# Nanobody variants against a Nocardia immunity protein

The target was a contact-dependent growth inhibition system immunity protein from Nocardia.

Target sequence: MTLEDLDGRWPDPGPDATRLVRTVHRLRRKPLASLGTEDLRVLMAQQVGIQFVLPTVIDKLRSTPLASGDFYPGDLLIATLRAMGPNFSAEQRSELRSIVEWVRSHDYDNAPSELWPLVATL

Starting nanobody, numbered sequentially along the chain: QVQLQESGGGLVQAGGSLRLSCTTSGFTSSIKVVSWFRQAPGEEREFVGRIITDDGQTRYADSVKGRFTISRDNAKNTFYLQMNSLKTEDTAVYYCAAKPDGEIEGYWGQGTQVTVSS

Predicted starting complex, target first:
């Protein structure tokens, strides 16, 4: 089961497509169960398929709040909080707040410093 | 063409020091984050540390805090990882990754081998 299966087929990217466009097309054809932390970070940052991948993202953040993609521990959490908007249910917002509070209480020193200003604006 | 190239790896005795370099070229916008990762054979890639270029703020994995330091040269095209008090468990291939401003994906170097002998 892929995002392409759930959210419809996109036209193939043209020869002039950017690296990011090609990456997003590739990720949409990847089995949801095989999406890694960096894959999820890119999808959140591009707001692609959020409705379908967000449960997987929250499950990963619940088990590993500071999961690291290609940049630093917590980069997935940052991307997810930045993507928060009408697509997120009240329940999903509550779960993310609980995850952030756990980080504050148990792993503050390892959290990315930009987390705290970001949380304050939510 | 964007390129990152690590250098400075080698063989060193436990307790010794090495300085790794990450030379950047071909970026069209400023680099916002440079991160160092390492990977030992059969293991997952491990975060080592990162620098935010705007203010120079650094952060390190617990396993290297107090021993490793990230810095940048005055020309702003080379980043350094100073590794002191090296231990055998620091043996790995070290990678730098850079995220330019305005881009979602970053870029990786090819890696440089560090081997710490007892």

Every structure and outcome here reflects a computed view of the interface, not a lab measurement.

## 1. V33I

Introduced into the binder's CDR1, V33I improved the predicted affinity. Valine only grazed target Y72, whereas isoleucine rested against it. The extra carbon probably filled a small gap beside the aromatic ring. This variant became the parent, the design on which further mutations were made.

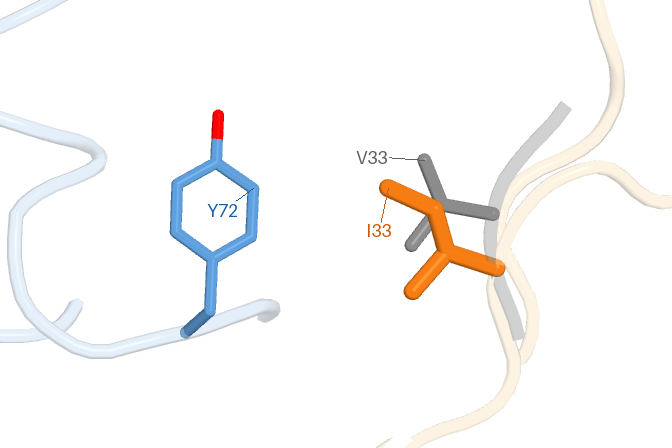
V33I beside target Y72, with the old side chain in gray, the new one in orange and target residues in blue. The close-ups each come from a single predicted structure, whose polar contacts are dashed; the description keeps to bonds found in a majority of the models.

## 2. K99G

With K99G in CDR3, the binder was predicted to hold the target far more loosely. K99 had leaned on target F71, and the glycine variant had no reliable pose. Lysine's long hydrocarbon stem can cover an aromatic ring, so removing it likely left a hole. The parent kept K99.

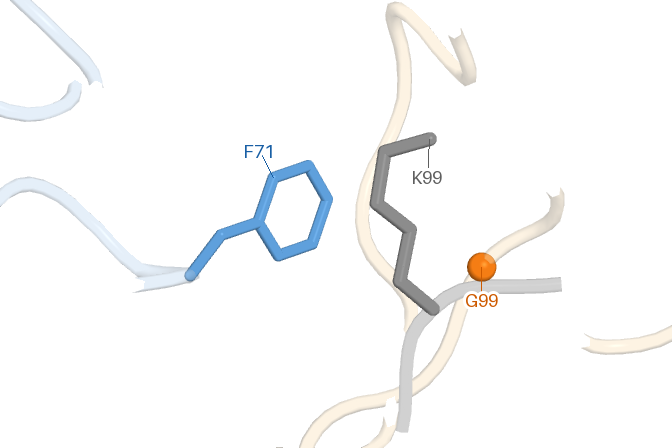
K99G next to target F71.

## 3. I104F

The CDR3 variant I104F performed far worse than the parent in the prediction. I104 had nestled among target L20, V42 and A45 while its backbone hydrogen-bonded to target R41. The variant could not be placed with confidence, suggesting that this hydrophobic patch lacked room for a rigid ring. Isoleucine stayed.

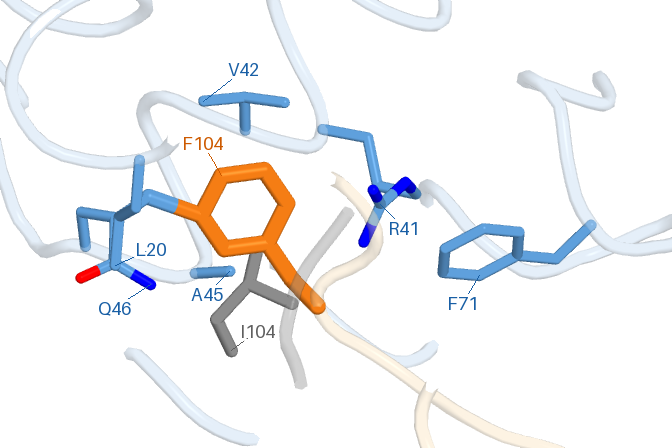
I104F among target L20, R41, V42, A45, Q46 and F71.

## 4. I52N

The outcome of I52N in CDR2 was a large gain in predicted binding. Isoleucine had made no steady target contact, and asparagine merely brushed target E114. Binder R50 also regained the packing against target Y72 seen in the starting design. A polar residue may suit this charged neighborhood better, though the contacts hardly explain so large an effect. I52N joined V33I in the parent.

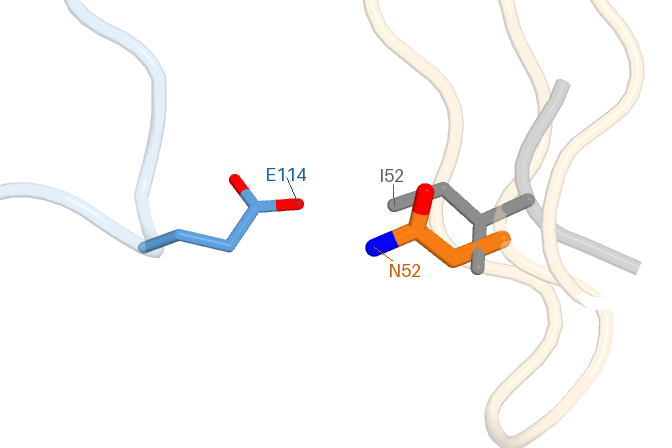
I52N near target E114.

## 5. N52R

Placed at the same position, N52R lowered the predicted affinity. Where asparagine had skimmed target E114, arginine formed a salt bridge with it, and binder S35 gained packing against target F71. Those additions do not explain the loss, but a long cation near binder R50 may have cost more than the bridge returned. N52 was retained.

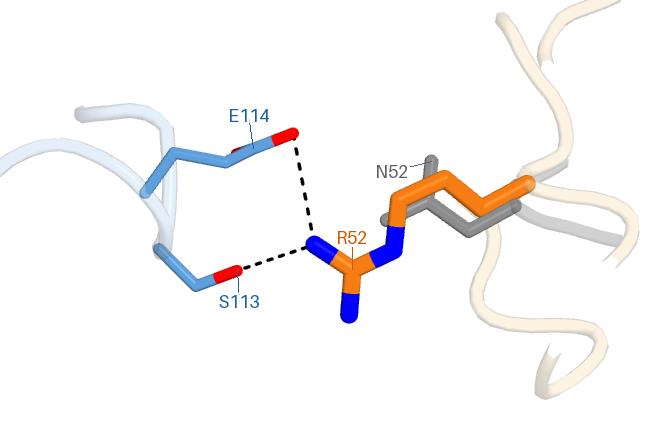
N52R with target S113 and E114.

## 6. R50E

As for R50E in CDR2, modelled binding was far looser. In the parent, R50 lay against target Y72 and formed a salt bridge with target E114. Glutamate gave no dependable pose, plausibly because it turned that attraction into repulsion. The mutation was dropped.

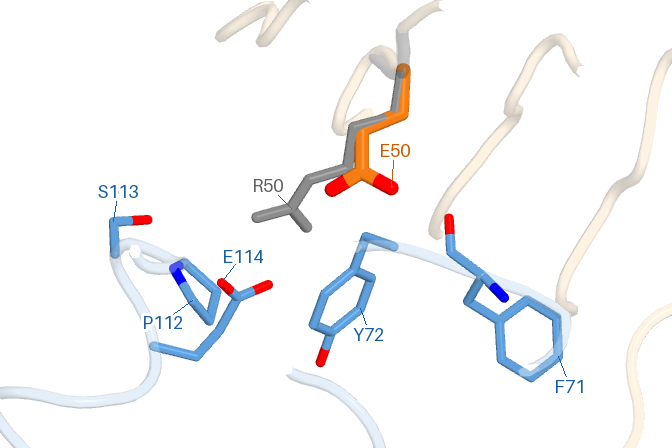
R50E laid onto the parent's pose, with target F71, Y72, P112, S113 and E114.

## 7. G106L

Against the target, the CDR3 variant G106L was predicted to perform far worse than the parent. The backbone of G106 had hydrogen-bonded to target R19, and with leucine no convincing complex emerged. The added side chain may have crowded the interface or disfavored a backbone shape that glycine adopts easily. Glycine stayed.

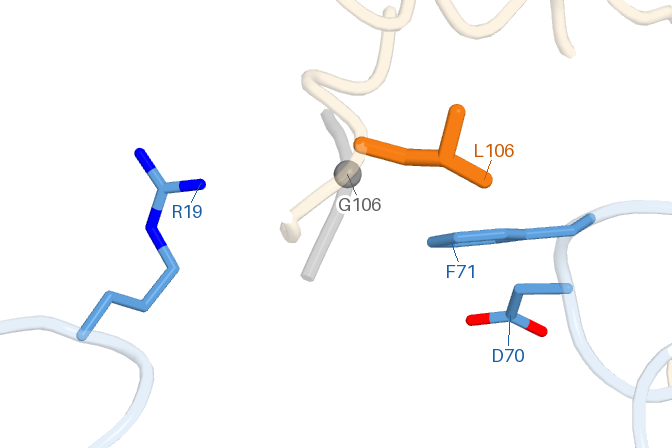
G106L with target R19, D70 and F71.

## 8. S35D

S35D in CDR1 resulted in a large loss of computed binding. Serine had hydrogen-bonded to the backbone of target F71, whereas the variant's placement was uncertain. Aspartate is larger, normally cannot donate a hydrogen bond and is costly to bury, any of which could have mattered. The parent was unchanged.

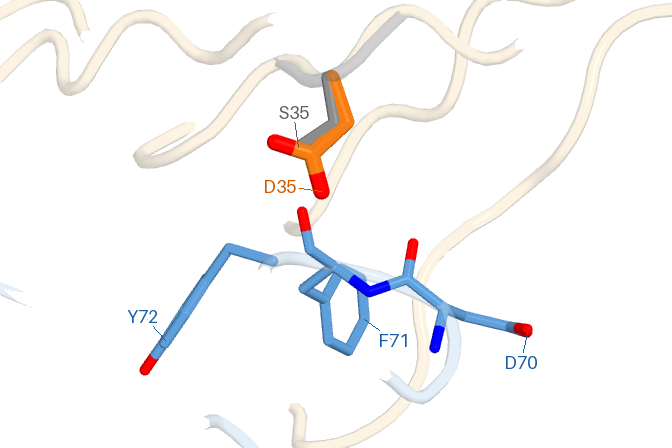
S35D laid onto the parent's pose, with target D70, F71 and Y72.

## 9. R50F

Introduced into CDR2, R50F compromised the predicted affinity. Phenylalanine preserved the packing against target Y72 but gave up the salt bridge to target E114. Elsewhere, binder S35 gained packing against target F71 and binder K65 hydrogen-bonded to target N110, apparently without making up for the lost charge pair. R50 was kept.

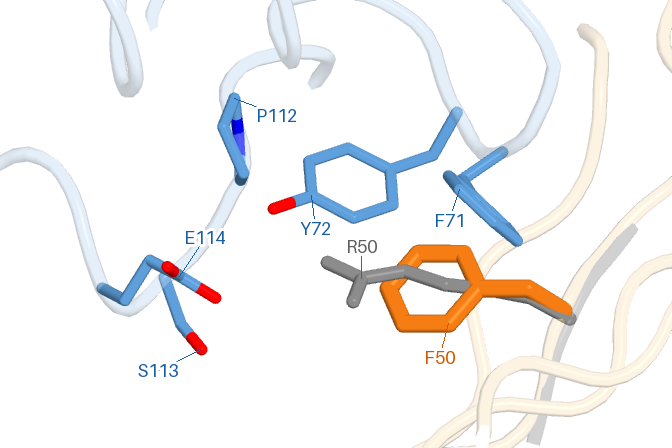
R50F with target F71, Y72, P112, S113 and E114.

## 10. Y107D

With Y107D in CDR3, the binder was expected to bind far more loosely. Tyrosine had rested on target R19, and the aspartate variant found no trustworthy pose. An acid near an arginine can look attractive, but the broad ring probably offered a surface that a short carboxylate could not replace. Y107 remained.

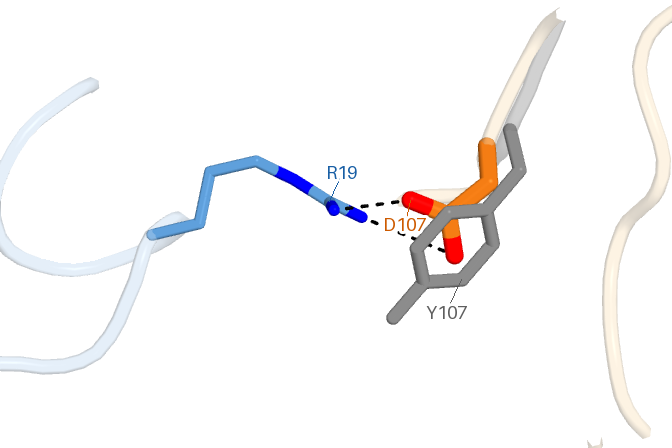
Y107D beside target R19.

## 11. I33V

The I33V variant, a reversion in CDR1, performed worse than the parent in the prediction. Packing against target Y72 dwindled to a glancing touch. This mirrored the first variant and suggested that the extra carbon still mattered with N52 present. Isoleucine was retained.

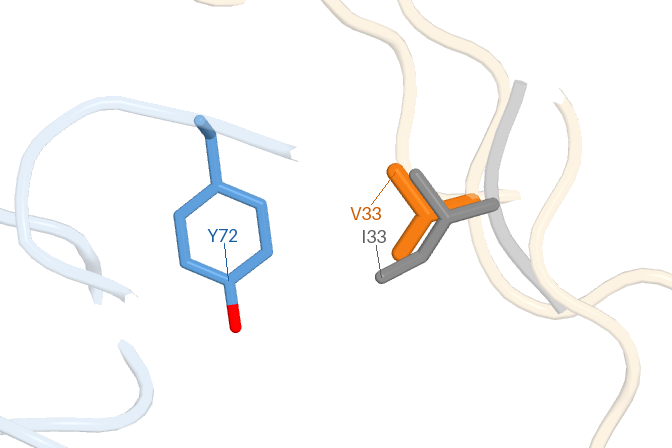
I33V beside target Y72.

## 12. Y107R

The outcome of Y107R was a large loss of predicted binding. The binder gave up the ring that lay against target R19 and could no longer be positioned reliably. Repulsion between arginines may have contributed, but since both charges fared badly here, the missing tyrosine ring is the simpler explanation. The parent stood.

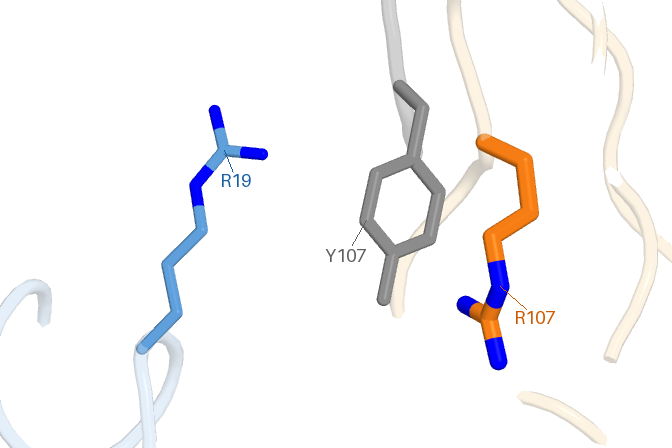
Y107R beside target R19.

## 13. S35F

Put into CDR1, S35F sharply reduced the modelled affinity. It removed the hydroxyl that bonded to the backbone of target F71, and no well-defined pose remained. Together with S35D, this pointed to a tight site suited to a small, neutral, polar side chain. Serine stayed.

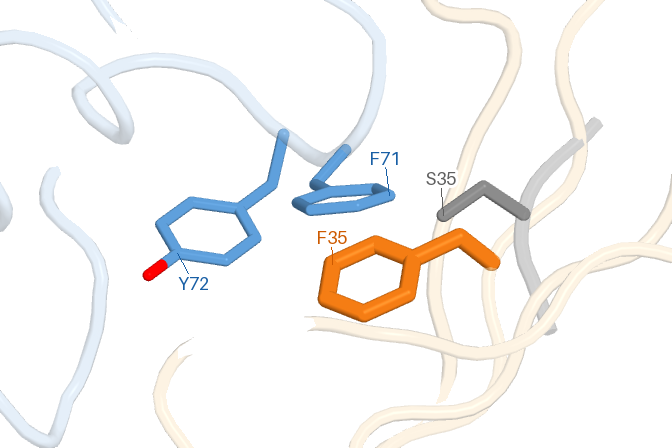
S35F with target F71 and Y72.

## 14. P100L

As for P100L in CDR3, the binder was predicted to hold the target more tightly. Neither proline nor leucine made a steady target contact, so direct interactions do not explain the gain. Releasing proline's backbone constraint might have helped the loop settle. P100L was carried forward with V33I and I52N.

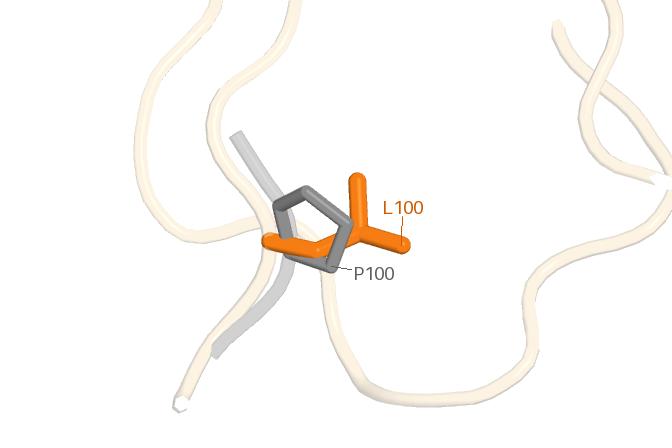
P100L, with no target residue close enough to be drawn.

## 15. R50F

On the parent now carrying L100, the R50F variant was again predicted to perform worse. As before, the ring lay against target Y72 but could not pair with target E114. Binder D62 also lost its hydrogen bond to target N110. The repeat suggested that position 50 needed charge as well as packing, and arginine stayed.

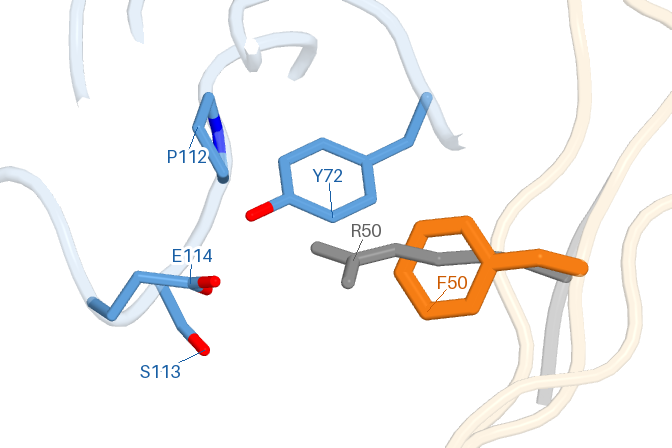
R50F with target Y72, P112, S113 and E114.

## 16. R59N

R59N in CDR2 brought no real change in predicted binding. Arginine's hydrogen bond to the backbone of target A111 gave way to faint contacts with target D109 through P112, and binder D62 lost its bond to target N110. Meanwhile, binder R50 gained packing against target P112, and binder N52 and D55 hydrogen-bonded to target E114 and S113, respectively. These changes seemed to cancel out, and the parent kept R59.

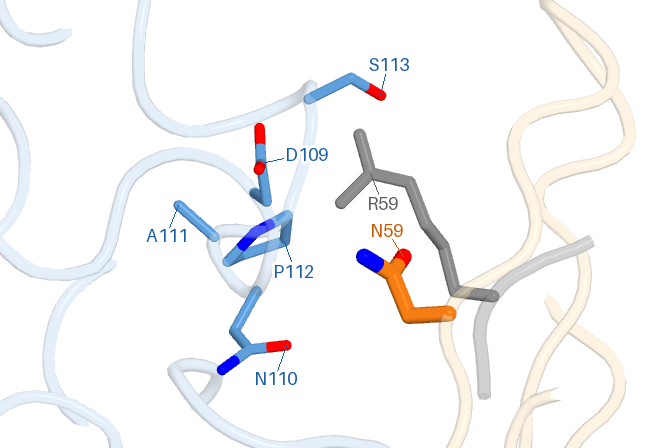
R59N with target D109, N110, A111, P112 and S113.

## 17. K99Y

Introduced into CDR3, K99Y severely compromised the predicted affinity. Lysine had lain against target F71, and tyrosine yielded no credible pose despite the prospect of pairing two rings. With glycine also faring badly, the site appeared to favor a long, slim, flexible side chain, and perhaps its positive charge. K99 was retained.

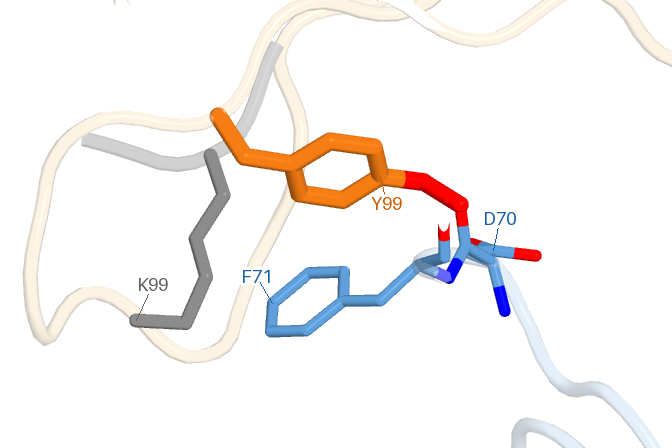
K99Y with target D70 and F71.

## The best design and what the target favors

The best design combined V33I, I52N and P100L. It was predicted to bind far better than the starting nanobody, with a confidently modelled interface.

Final sequence: QVQLQESGGGLVQAGGSLRLSCTTSGFTSSIKIVSWFRQAPGEEREFVGRINTDDGQTRYADSVKGRFTISRDNAKNTFYLQMNSLKTEDTAVYYCAAKLDGEIEGYWGQGTQVTVSS

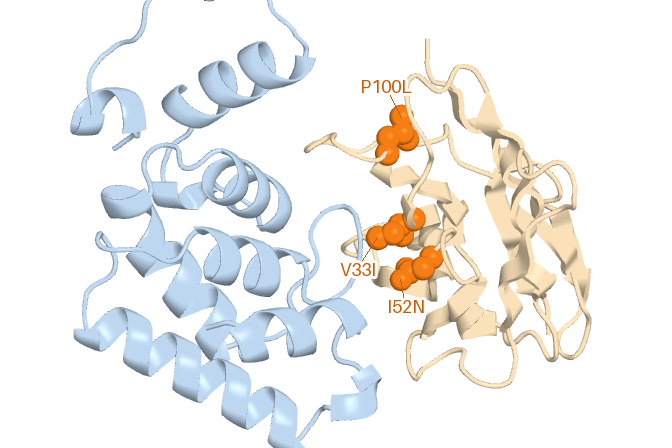
The final complex, with the target in pale blue, the binder in pale orange and the side chains changed by V33I, I52N and P100L as orange spheres.

The predictions favored a close fit around the target's D70 to P73 loop. On the binder, that meant isoleucine over valine at 33, a small hydrogen-bonding serine at 35 and a slender lysine at 99. Binder framework residues F37, F47 and W108 also covered this loop, though they were never varied.

On the target's helices, the preferred CDR3 placed branched, aliphatic I104 against target L20, V42 and A45, with G106 and aromatic Y107 at target R19. Binder E103 and E105, also never varied, formed salt bridges with that arginine.

Near target E114, the predictions favored binder R50, which supplied both positive charge and packing against target Y72, alongside neutral, polar N52. Binder position 59 accepted arginine or asparagine, and leucine outranked proline at 100 without a steady target contact.

The binder changes to avoid, by these predictions, were added bulk at 35, 104 or 106, an acid at 35 or 50, either charge at 107, and glycine or tyrosine at 99. Phenylalanine at 50 and arginine at 52 were milder setbacks, the latter despite adding a salt bridge.